Replacing residues in a nanobody against a TonB C-terminal domain-containing protein

The target, a TonB C-terminal domain-containing protein, has this sequence: MHLIDRIQPNYPPIARAVGVQGQVILRAIISRQGTIANLQVVSGHPMLVKAAVDAVKQWRYRPYVLNGQPVEVETQITVNFLLSGG

The starting nanobody, numbered sequentially along its chain, is: QVQLQESGGGLVQPGGSLRLSCAASGDFDSIKLIGWYRQAPGHQRELVAVKLTDGFEYYTESVKGRFTISRDNARKMVYLQMNSLKPEDTAVYYCNASSTYDGPGDDDEDNYWGQGTQVTVSS

Modelled complex:
């Protein structure tokens, strides 16, 4: 799967202020057009989840082609929040 | 909707204690994040403490070990226990509540504020 338009999440100011870091793990369907559909949160710190979701909703992938036809693909997406690099 | 009203502020000597209370009305069960902020004259409002419904707590360094944030869901109350008070703690203290984990930042309609209570630490 090739990510072609990746919007960086905005580190939530309150999470930065209190020192919250970590991973947000999401499950999504990549549509036939390469857009994000059916986005679900699998895990993540409550202060980070909305920022991850808001960014990932805007992501675009190259459509996955099987036997010459674009198809939907279920995937797991990991978004990292690190204070030294965002 | 949630409305917040602080009480318990006052004049106290250095080394003393105060307990601030914040009475909530409305849909307190929807609140995910509670906090206390303070503002001294000539300064910006600063974060003092945060507590999330999952038990996560944060304290700014200058109050760590002296202040304790708590929440009583049955009474719809938010508290700040302030021990070993110092003159530097003198400020108006504001109760904050949010129905999201985003906290205050922008003019977010999911964030609620009290009107503040004055704490003065002085000999």
């Amino acid at each position: 799967m090739h990510l072609i338009d990746r919007i960086q999440p905005n580190y939530p100011p309150i999470a930065r202020a209190v020192g919250v870091q970590g991973q947000v793990i999401l499950r999504a369907i990549i549509s036939r057009q390469g857009t994000i559909a059916n986005l679900q949160v699998v895990s993540g710190h409550p202060m980070l989840v909305k920022a991850a979701v808001d960014a990932v909703k805007q992501w675009r992938y190259r459509p996955y082609v099987l036997n010459g036809q674009p198809v939907e693909v279920e995937t797991q997406i990991t978004v990292n929040f690190l204070l030294s690099g965002g | 909707q949630v409305q917040l009203q602080e009480s318990g502020g006052g004049l106290v000597q250095p080394g003393g204690s105060l307990r601030l209370s914040c009475a909530a009305s409305g849909d307190f069960d929807s609140i995910k994040l509670i906090g206390w902020y303070r503002q001294a004259p000539g300064h910006q409002r600063e974060l003092v403490a945060v507590k999330l419904t999952d038990g996560f707590e944060y304290y700014t360094e200058s109050v760590k070990g002296r202040f304790t944030i708590s929440r009583d869901n049955a009474r719809k109350m938010v508290y700040l226990q302030m021990n070993s008070l110092k003159p530097e703690d003198t400020a108006v203290y504001y109760c904050n509540a949010s129905s999201t984990y985003d906290g205050p930042g922008d003019d977010d309609e999911d964030n609620y504020w009290g009107q503040g209570t004055q704490v003065t630490v002085s000999s």

All structures and binding effects here are computed rather than measured, so however believable, they remain predictions.

What happens when P104, in the nanobody's CDR3 loop, is replaced with glycine?

Result: P104G is favored by the calculation. Neither the proline nor the glycine keeps a lasting contact with the target, but the nanobody's F56, in CDR2, now rests against target M47. Proline restricts the backbone and glycine frees it, so a more pliable loop may let the binder settle differently, although the contacts cannot establish this. The design becomes the parent sequence, on which further replacements are made.

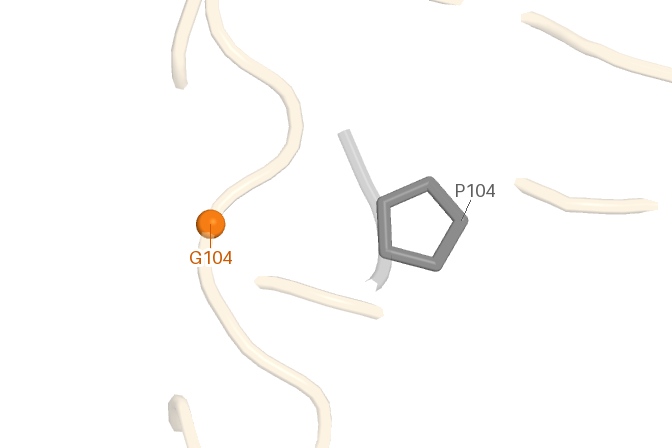
P104G with the old binder overlaid on the new pose, the old side chain gray and the new residue orange; target residues, blue in these close-ups, are too distant to appear. Here and below, any dashes link polar atoms that lie close in one sampled model; the text follows the consensus of the predictions, so the two can differ.

What does a glycine do two positions earlier in CDR3, as D102G?

Result: There is a large predicted loss. In the parent sequence, D102 lies against P12 in a target loop, while with glycine the binder can no longer be placed reliably. Removing the side chain may take away that support and loosen CDR3 as well. The aspartate stays.

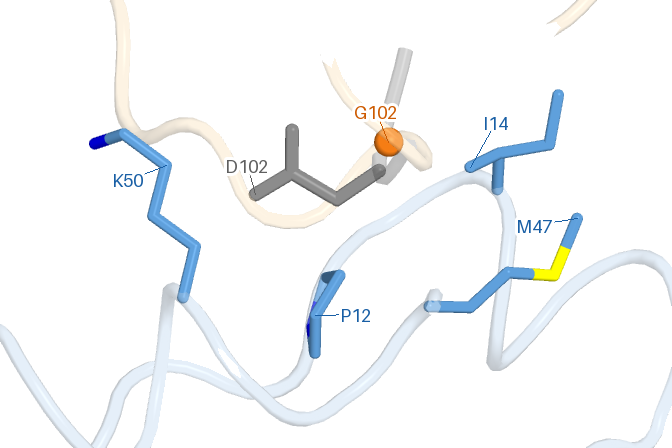
D102G with target residues P12, I14, M47 and K50.

In CDR2, what comes of exchanging a charged side chain for a branched hydrocarbon, with E57I?

Result: Predicted affinity is essentially unchanged. Neither residue has a persistent contact with the target, which may be why so different a chemistry matters so little. The nanobody's D54 picks up a contact with target P46, to no evident benefit, and the replacement is not kept.

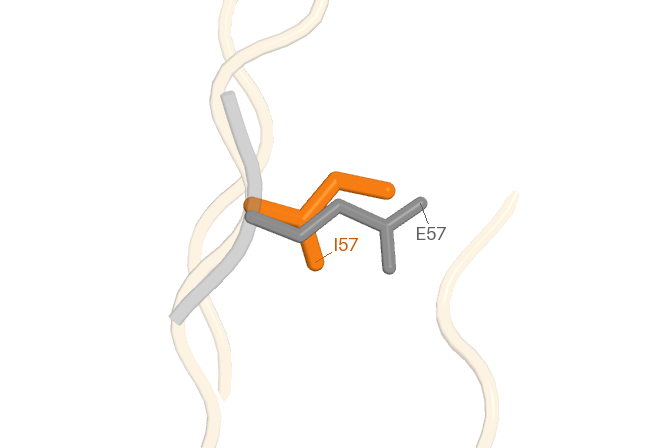
E57I, with no target residue near enough to be drawn.

How does the binder respond to L33F in CDR1 together with D102G?

Result: The calculation rates the pair about level with the parent sequence. The binder's L33 touches I14 on a target helix, whereas the larger F33 reaches both I14 and M47, and the binder's Y101 also gains a contact with M47. G102 only grazes I14, in place of the aspartate's contact with P12.

D102G alone is a large predicted loss on this same parent sequence, so the extra nonpolar contact from phenylalanine seems to compensate for it. Neither replacement is carried forward from this design.

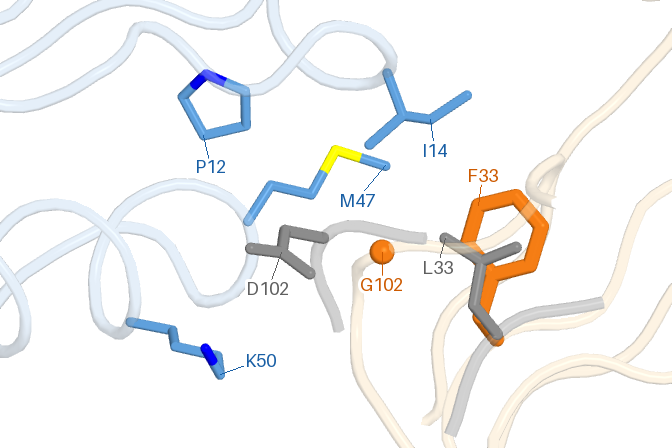
L33F and D102G with target residues P12, I14, M47 and K50.

What if the CDR2 tyrosine at position 58 becomes an aspartate, Y58D?

Result: This design is a far poorer predicted binder. The tyrosine leans on V18 of a target helix, and with aspartate no dependable binding arrangement emerges. A short, charged side chain is costly to withdraw from water and offers valine little nonpolar surface, which is a likely cause. The parent sequence stands.

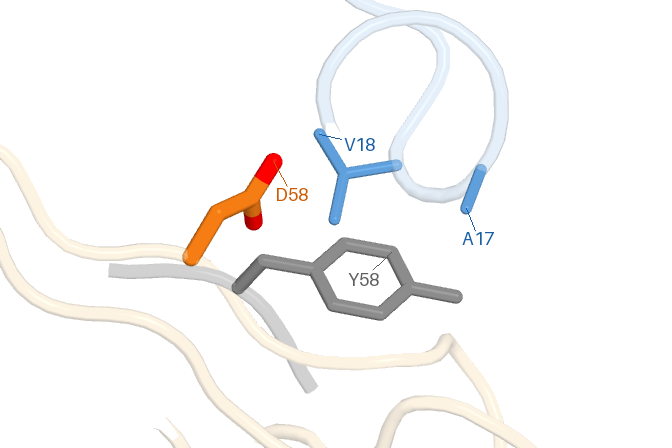
Y58D with target residues A17 and V18.

And what follows from a larger ring there, Y58W, combined with a smaller side chain in CDR3, Y101A?

Result: Predicted affinity is higher. W58 lies against target V18 as the tyrosine did, and A101 still meets target P46 despite having only a methyl group. The binder's L52 also gains a contact with P46.

Tryptophan may cover the valine more fully, or alanine may let the binder draw closer to the helix carrying P46. Because the replacements arrive together, the credit cannot be assigned to either. Both enter the parent sequence, joining G104.

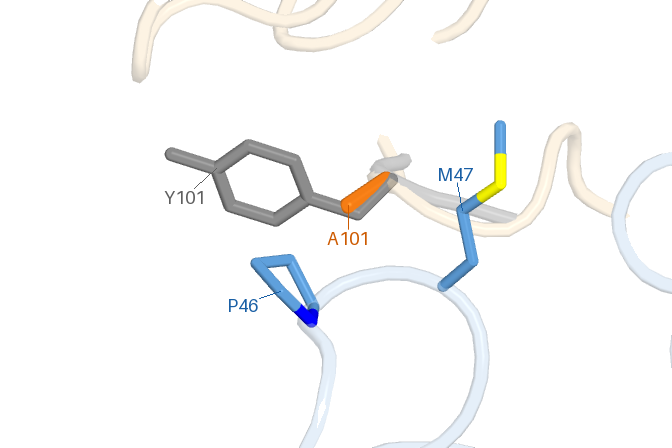
Y101A, one of the two replacements, with target residues P46 and M47.

Does it matter which small polar residue occupies CDR3 position 100, as tested by T100N?

Result: The calculation shows no real preference. Threonine and asparagine both sit against K50 on a target helix. An amide could in principle accept a hydrogen bond from lysine, but the model shows only simple contact, and T100 is retained.

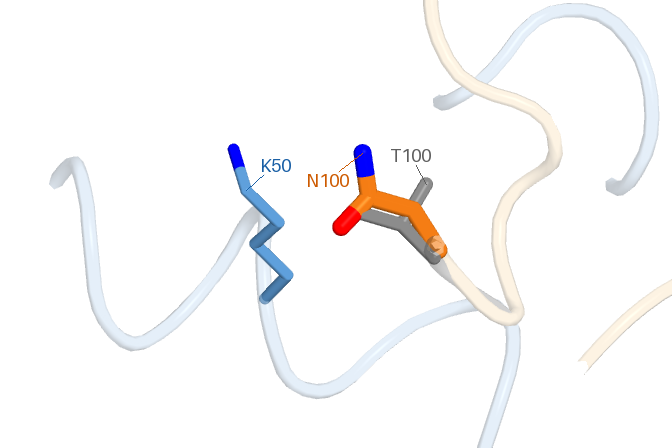
T100N with target residue K50.

What is the effect of adding a negative charge farther along CDR3, with G105D?

Result: There is no appreciable predicted gain or loss. Neither glycine nor aspartate holds a steady contact here. Target K50 is in the vicinity, but so is the target's own acidic D54, and no stable salt bridge appears. The parent sequence keeps G105.

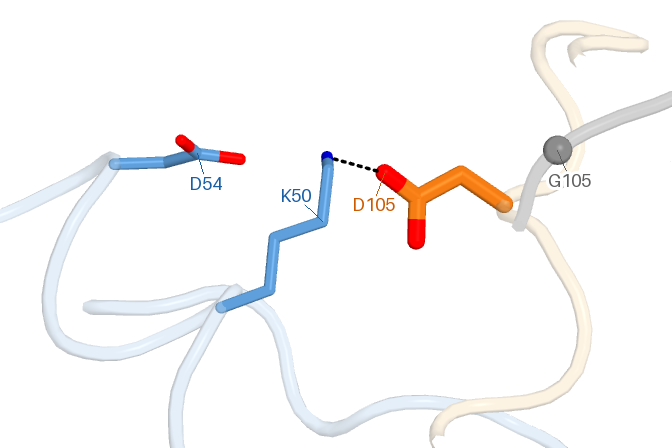
G105D with target residues K50 and D54.

How does an aromatic ring fare in place of the CDR2 leucine, with L52F?

Result: The replacement is strongly disfavored by the calculation. L52 nestles against target P46 and M47, whereas the phenylalanine design yields no trustworthy placement. Both side chains are hydrophobic, so shape is the likelier issue: a broad, rigid ring may not fit where leucine does. L52 remains.

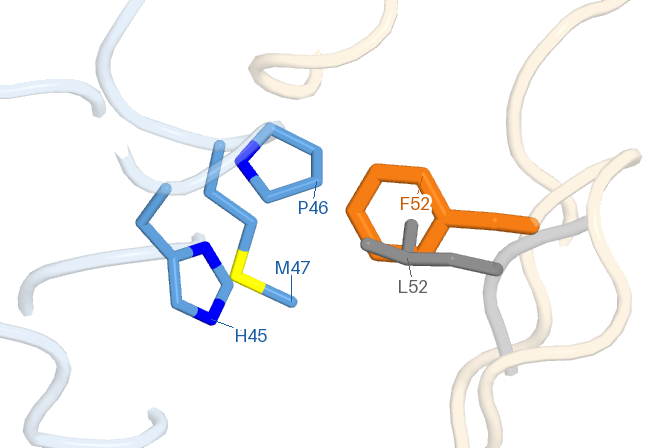
L52F with target residues H45, P46 and M47.

What about adding a single carbon nearby in CDR2, with V50I?

Result: This is an equally good predicted binder, or nearly so. The nanobody's V50 only brushes target I14 and M47, while I50 makes firmer contact with V18 and M47. Meanwhile, the nanobody's L33 loses its contact with I14. The gain in one place may be offset by the loss in the other, so neighboring side chains need to be judged together. Valine is kept.

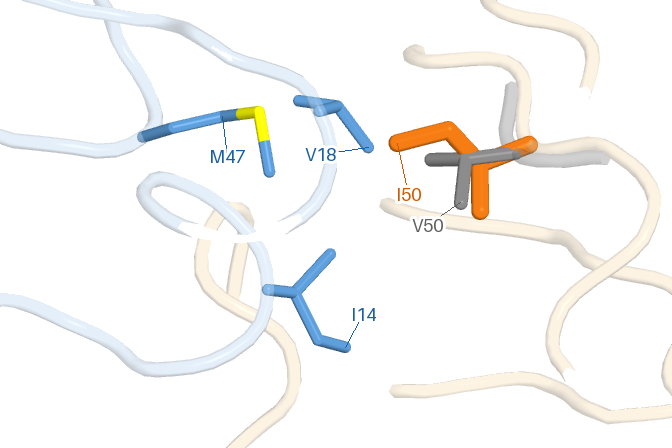
V50I with target residues I14, V18 and M47.

What happens when W58H in CDR2 is paired with G104A in CDR3?

Result: Predicted affinity is lower. H58 still touches target V18, and position 104 stays clear of the target as either glycine or alanine. The smaller, more polar histidine may cover the valine less well, which would agree with the aspartate result. Alanine could also restrict the loop. This design cannot separate the two effects, and W58 and G104 both stay.

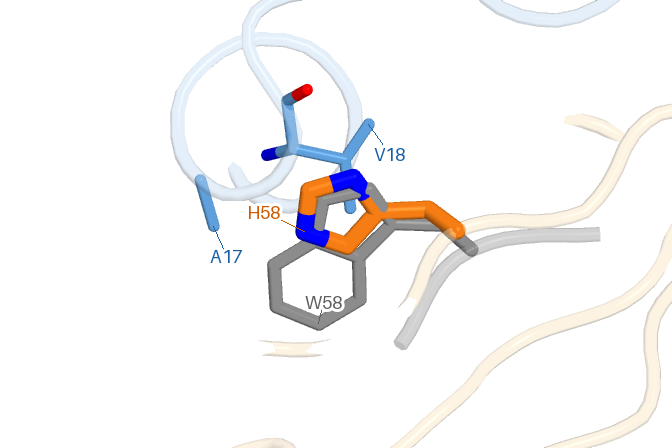
W58H, one of the two replacements, with target residues A17 and V18.

What does L33F do by itself, on the parent sequence carrying W58, A101 and G104?

Result: It brings a predicted gain. Where leucine touches only target I14, phenylalanine spans I14 and M47, two nonpolar side chains on separate helices. The binder's W58 also forms a hydrogen bond to the backbone of target V18.

The ring plausibly fills space that leucine leaves open, and may adjust the fit enough to let that bond form. This agrees with its apparent compensation for D102G earlier. F33 joins the parent sequence.

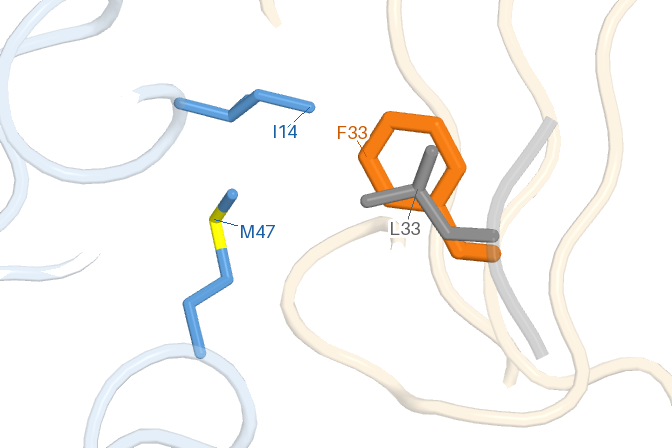
L33F with target residues I14 and M47.

With F33 in place, how does T100N fare?

Result: Predicted affinity again stays about where it was. T100 rests against target K50, while N100 now makes only glancing contact. That this weakening has so little effect suggests the contact contributes modestly. Threonine remains.

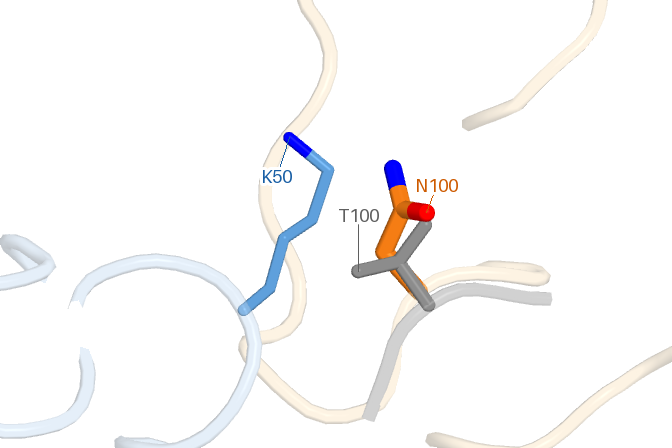
T100N in the F33 background, with target residue K50.

What comes of lengthening an acidic CDR3 side chain, with D106E?

Result: The calculation is indifferent to it. The charge is preserved and neither residue engages the target consistently, so the extra reach presumably finds no partner. The replacement is set aside.

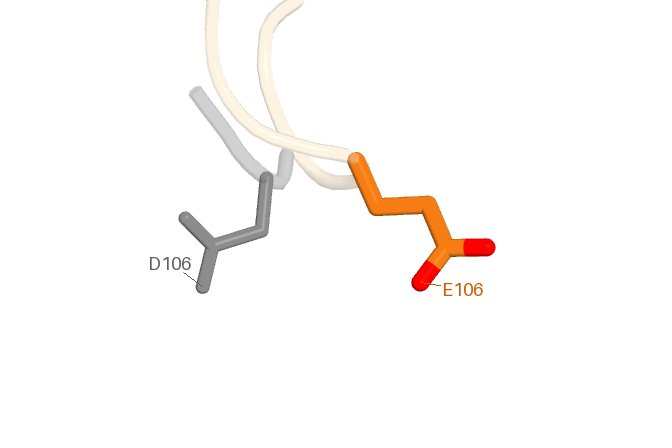
D106E, with no target residue close enough to appear.

How does the binder respond to a larger ring system in CDR1, with F33W?

Result: Predicted affinity is much lower. Tryptophan touches the same target residues as phenylalanine, I14 and M47, so the contacts alone do not explain the drop. Its double ring may crowd the site or bury a polar NH group without a partner. With leucine also behind phenylalanine, the position appears to have a preferred size, and F33 is retained.

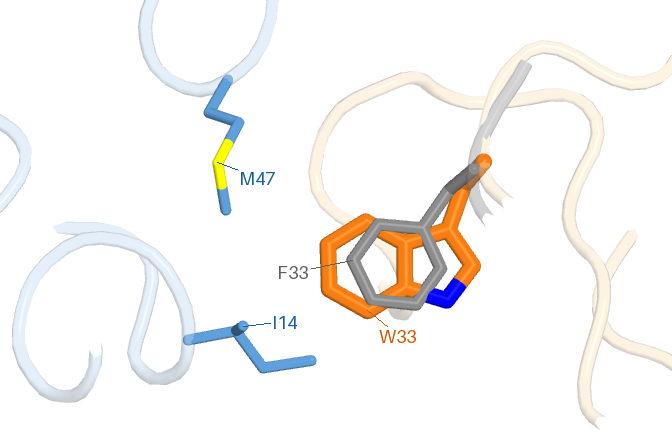
F33W with target residues I14 and M47.

What does a ring bearing a hydroxyl group do at CDR2 position 52, with L52Y?

Result: The design is a much poorer predicted binder. Leucine contacts target P46 and M47, but with tyrosine the model finds no convincing way to seat the nanobody. Since phenylalanine gives the same outcome without a hydroxyl, the bulk and shape of the ring are the likely common cause. L52 stays.

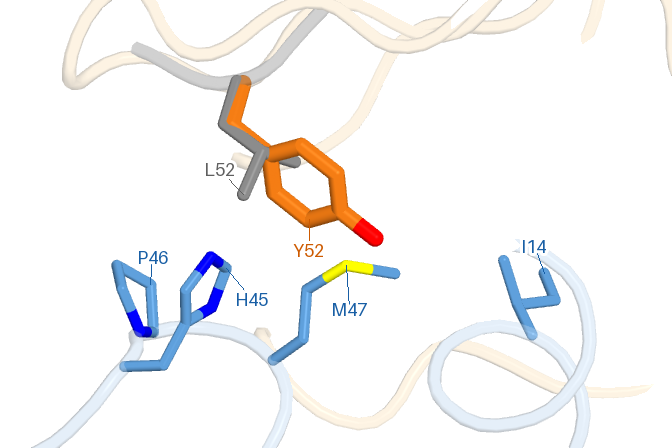
L52Y overlaid on the earlier design's pose, with target residues I14, H45, P46 and M47.

The best design overall carries L33F, Y58W, Y101A and P104G. It is a far better predicted binder than the starting nanobody, though confidence in its modelled interface is only moderate.

Its sequence is: QVQLQESGGGLVQPGGSLRLSCAASGDFDSIKFIGWYRQAPGHQRELVAVKLTDGFEWYTESVKGRFTISRDNARKMVYLQMNSLKPEDTAVYYCNASSTADGGGDDDEDNYWGQGTQVTVSS

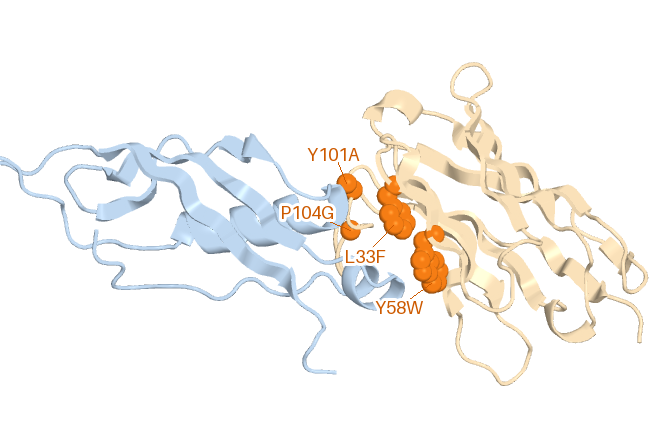
The whole final complex, with the target pale blue, the binder pale orange and the side chains that differ from the start shown as orange spheres.

What, then, does this target want from a binder? The predictions favor nonpolar side chains of well-matched size against its I14, V18, P46 and M47. On the nanobody, that means phenylalanine at 33 to span I14 and M47, and leucine at 52 against P46 and M47. It also means a large aromatic residue at 58, where tryptophan covers V18 and hydrogen-bonds to its backbone. The binder's F56, never varied here, extends the interface to target V20 and H45.

In CDR3, the predictions favor keeping D102, which finally rests against target P12 and M47, and having glycine rather than proline at 104. Alanine at 101 suffices against target P46, although its benefit is seen only together with W58. Threonine and asparagine serve about equally at 100, beside target K50, and the replacements tried at binder positions 50, 57, 105 and 106 make little predicted difference.

The calculations argue against phenylalanine or tyrosine at 52, tryptophan at 33, aspartate at 58, the pairing of H58 with A104, and removal of the side chain at 102 without compensation elsewhere. On this largely hydrophobic patch, they favor added bulk only where there seems to be room for it.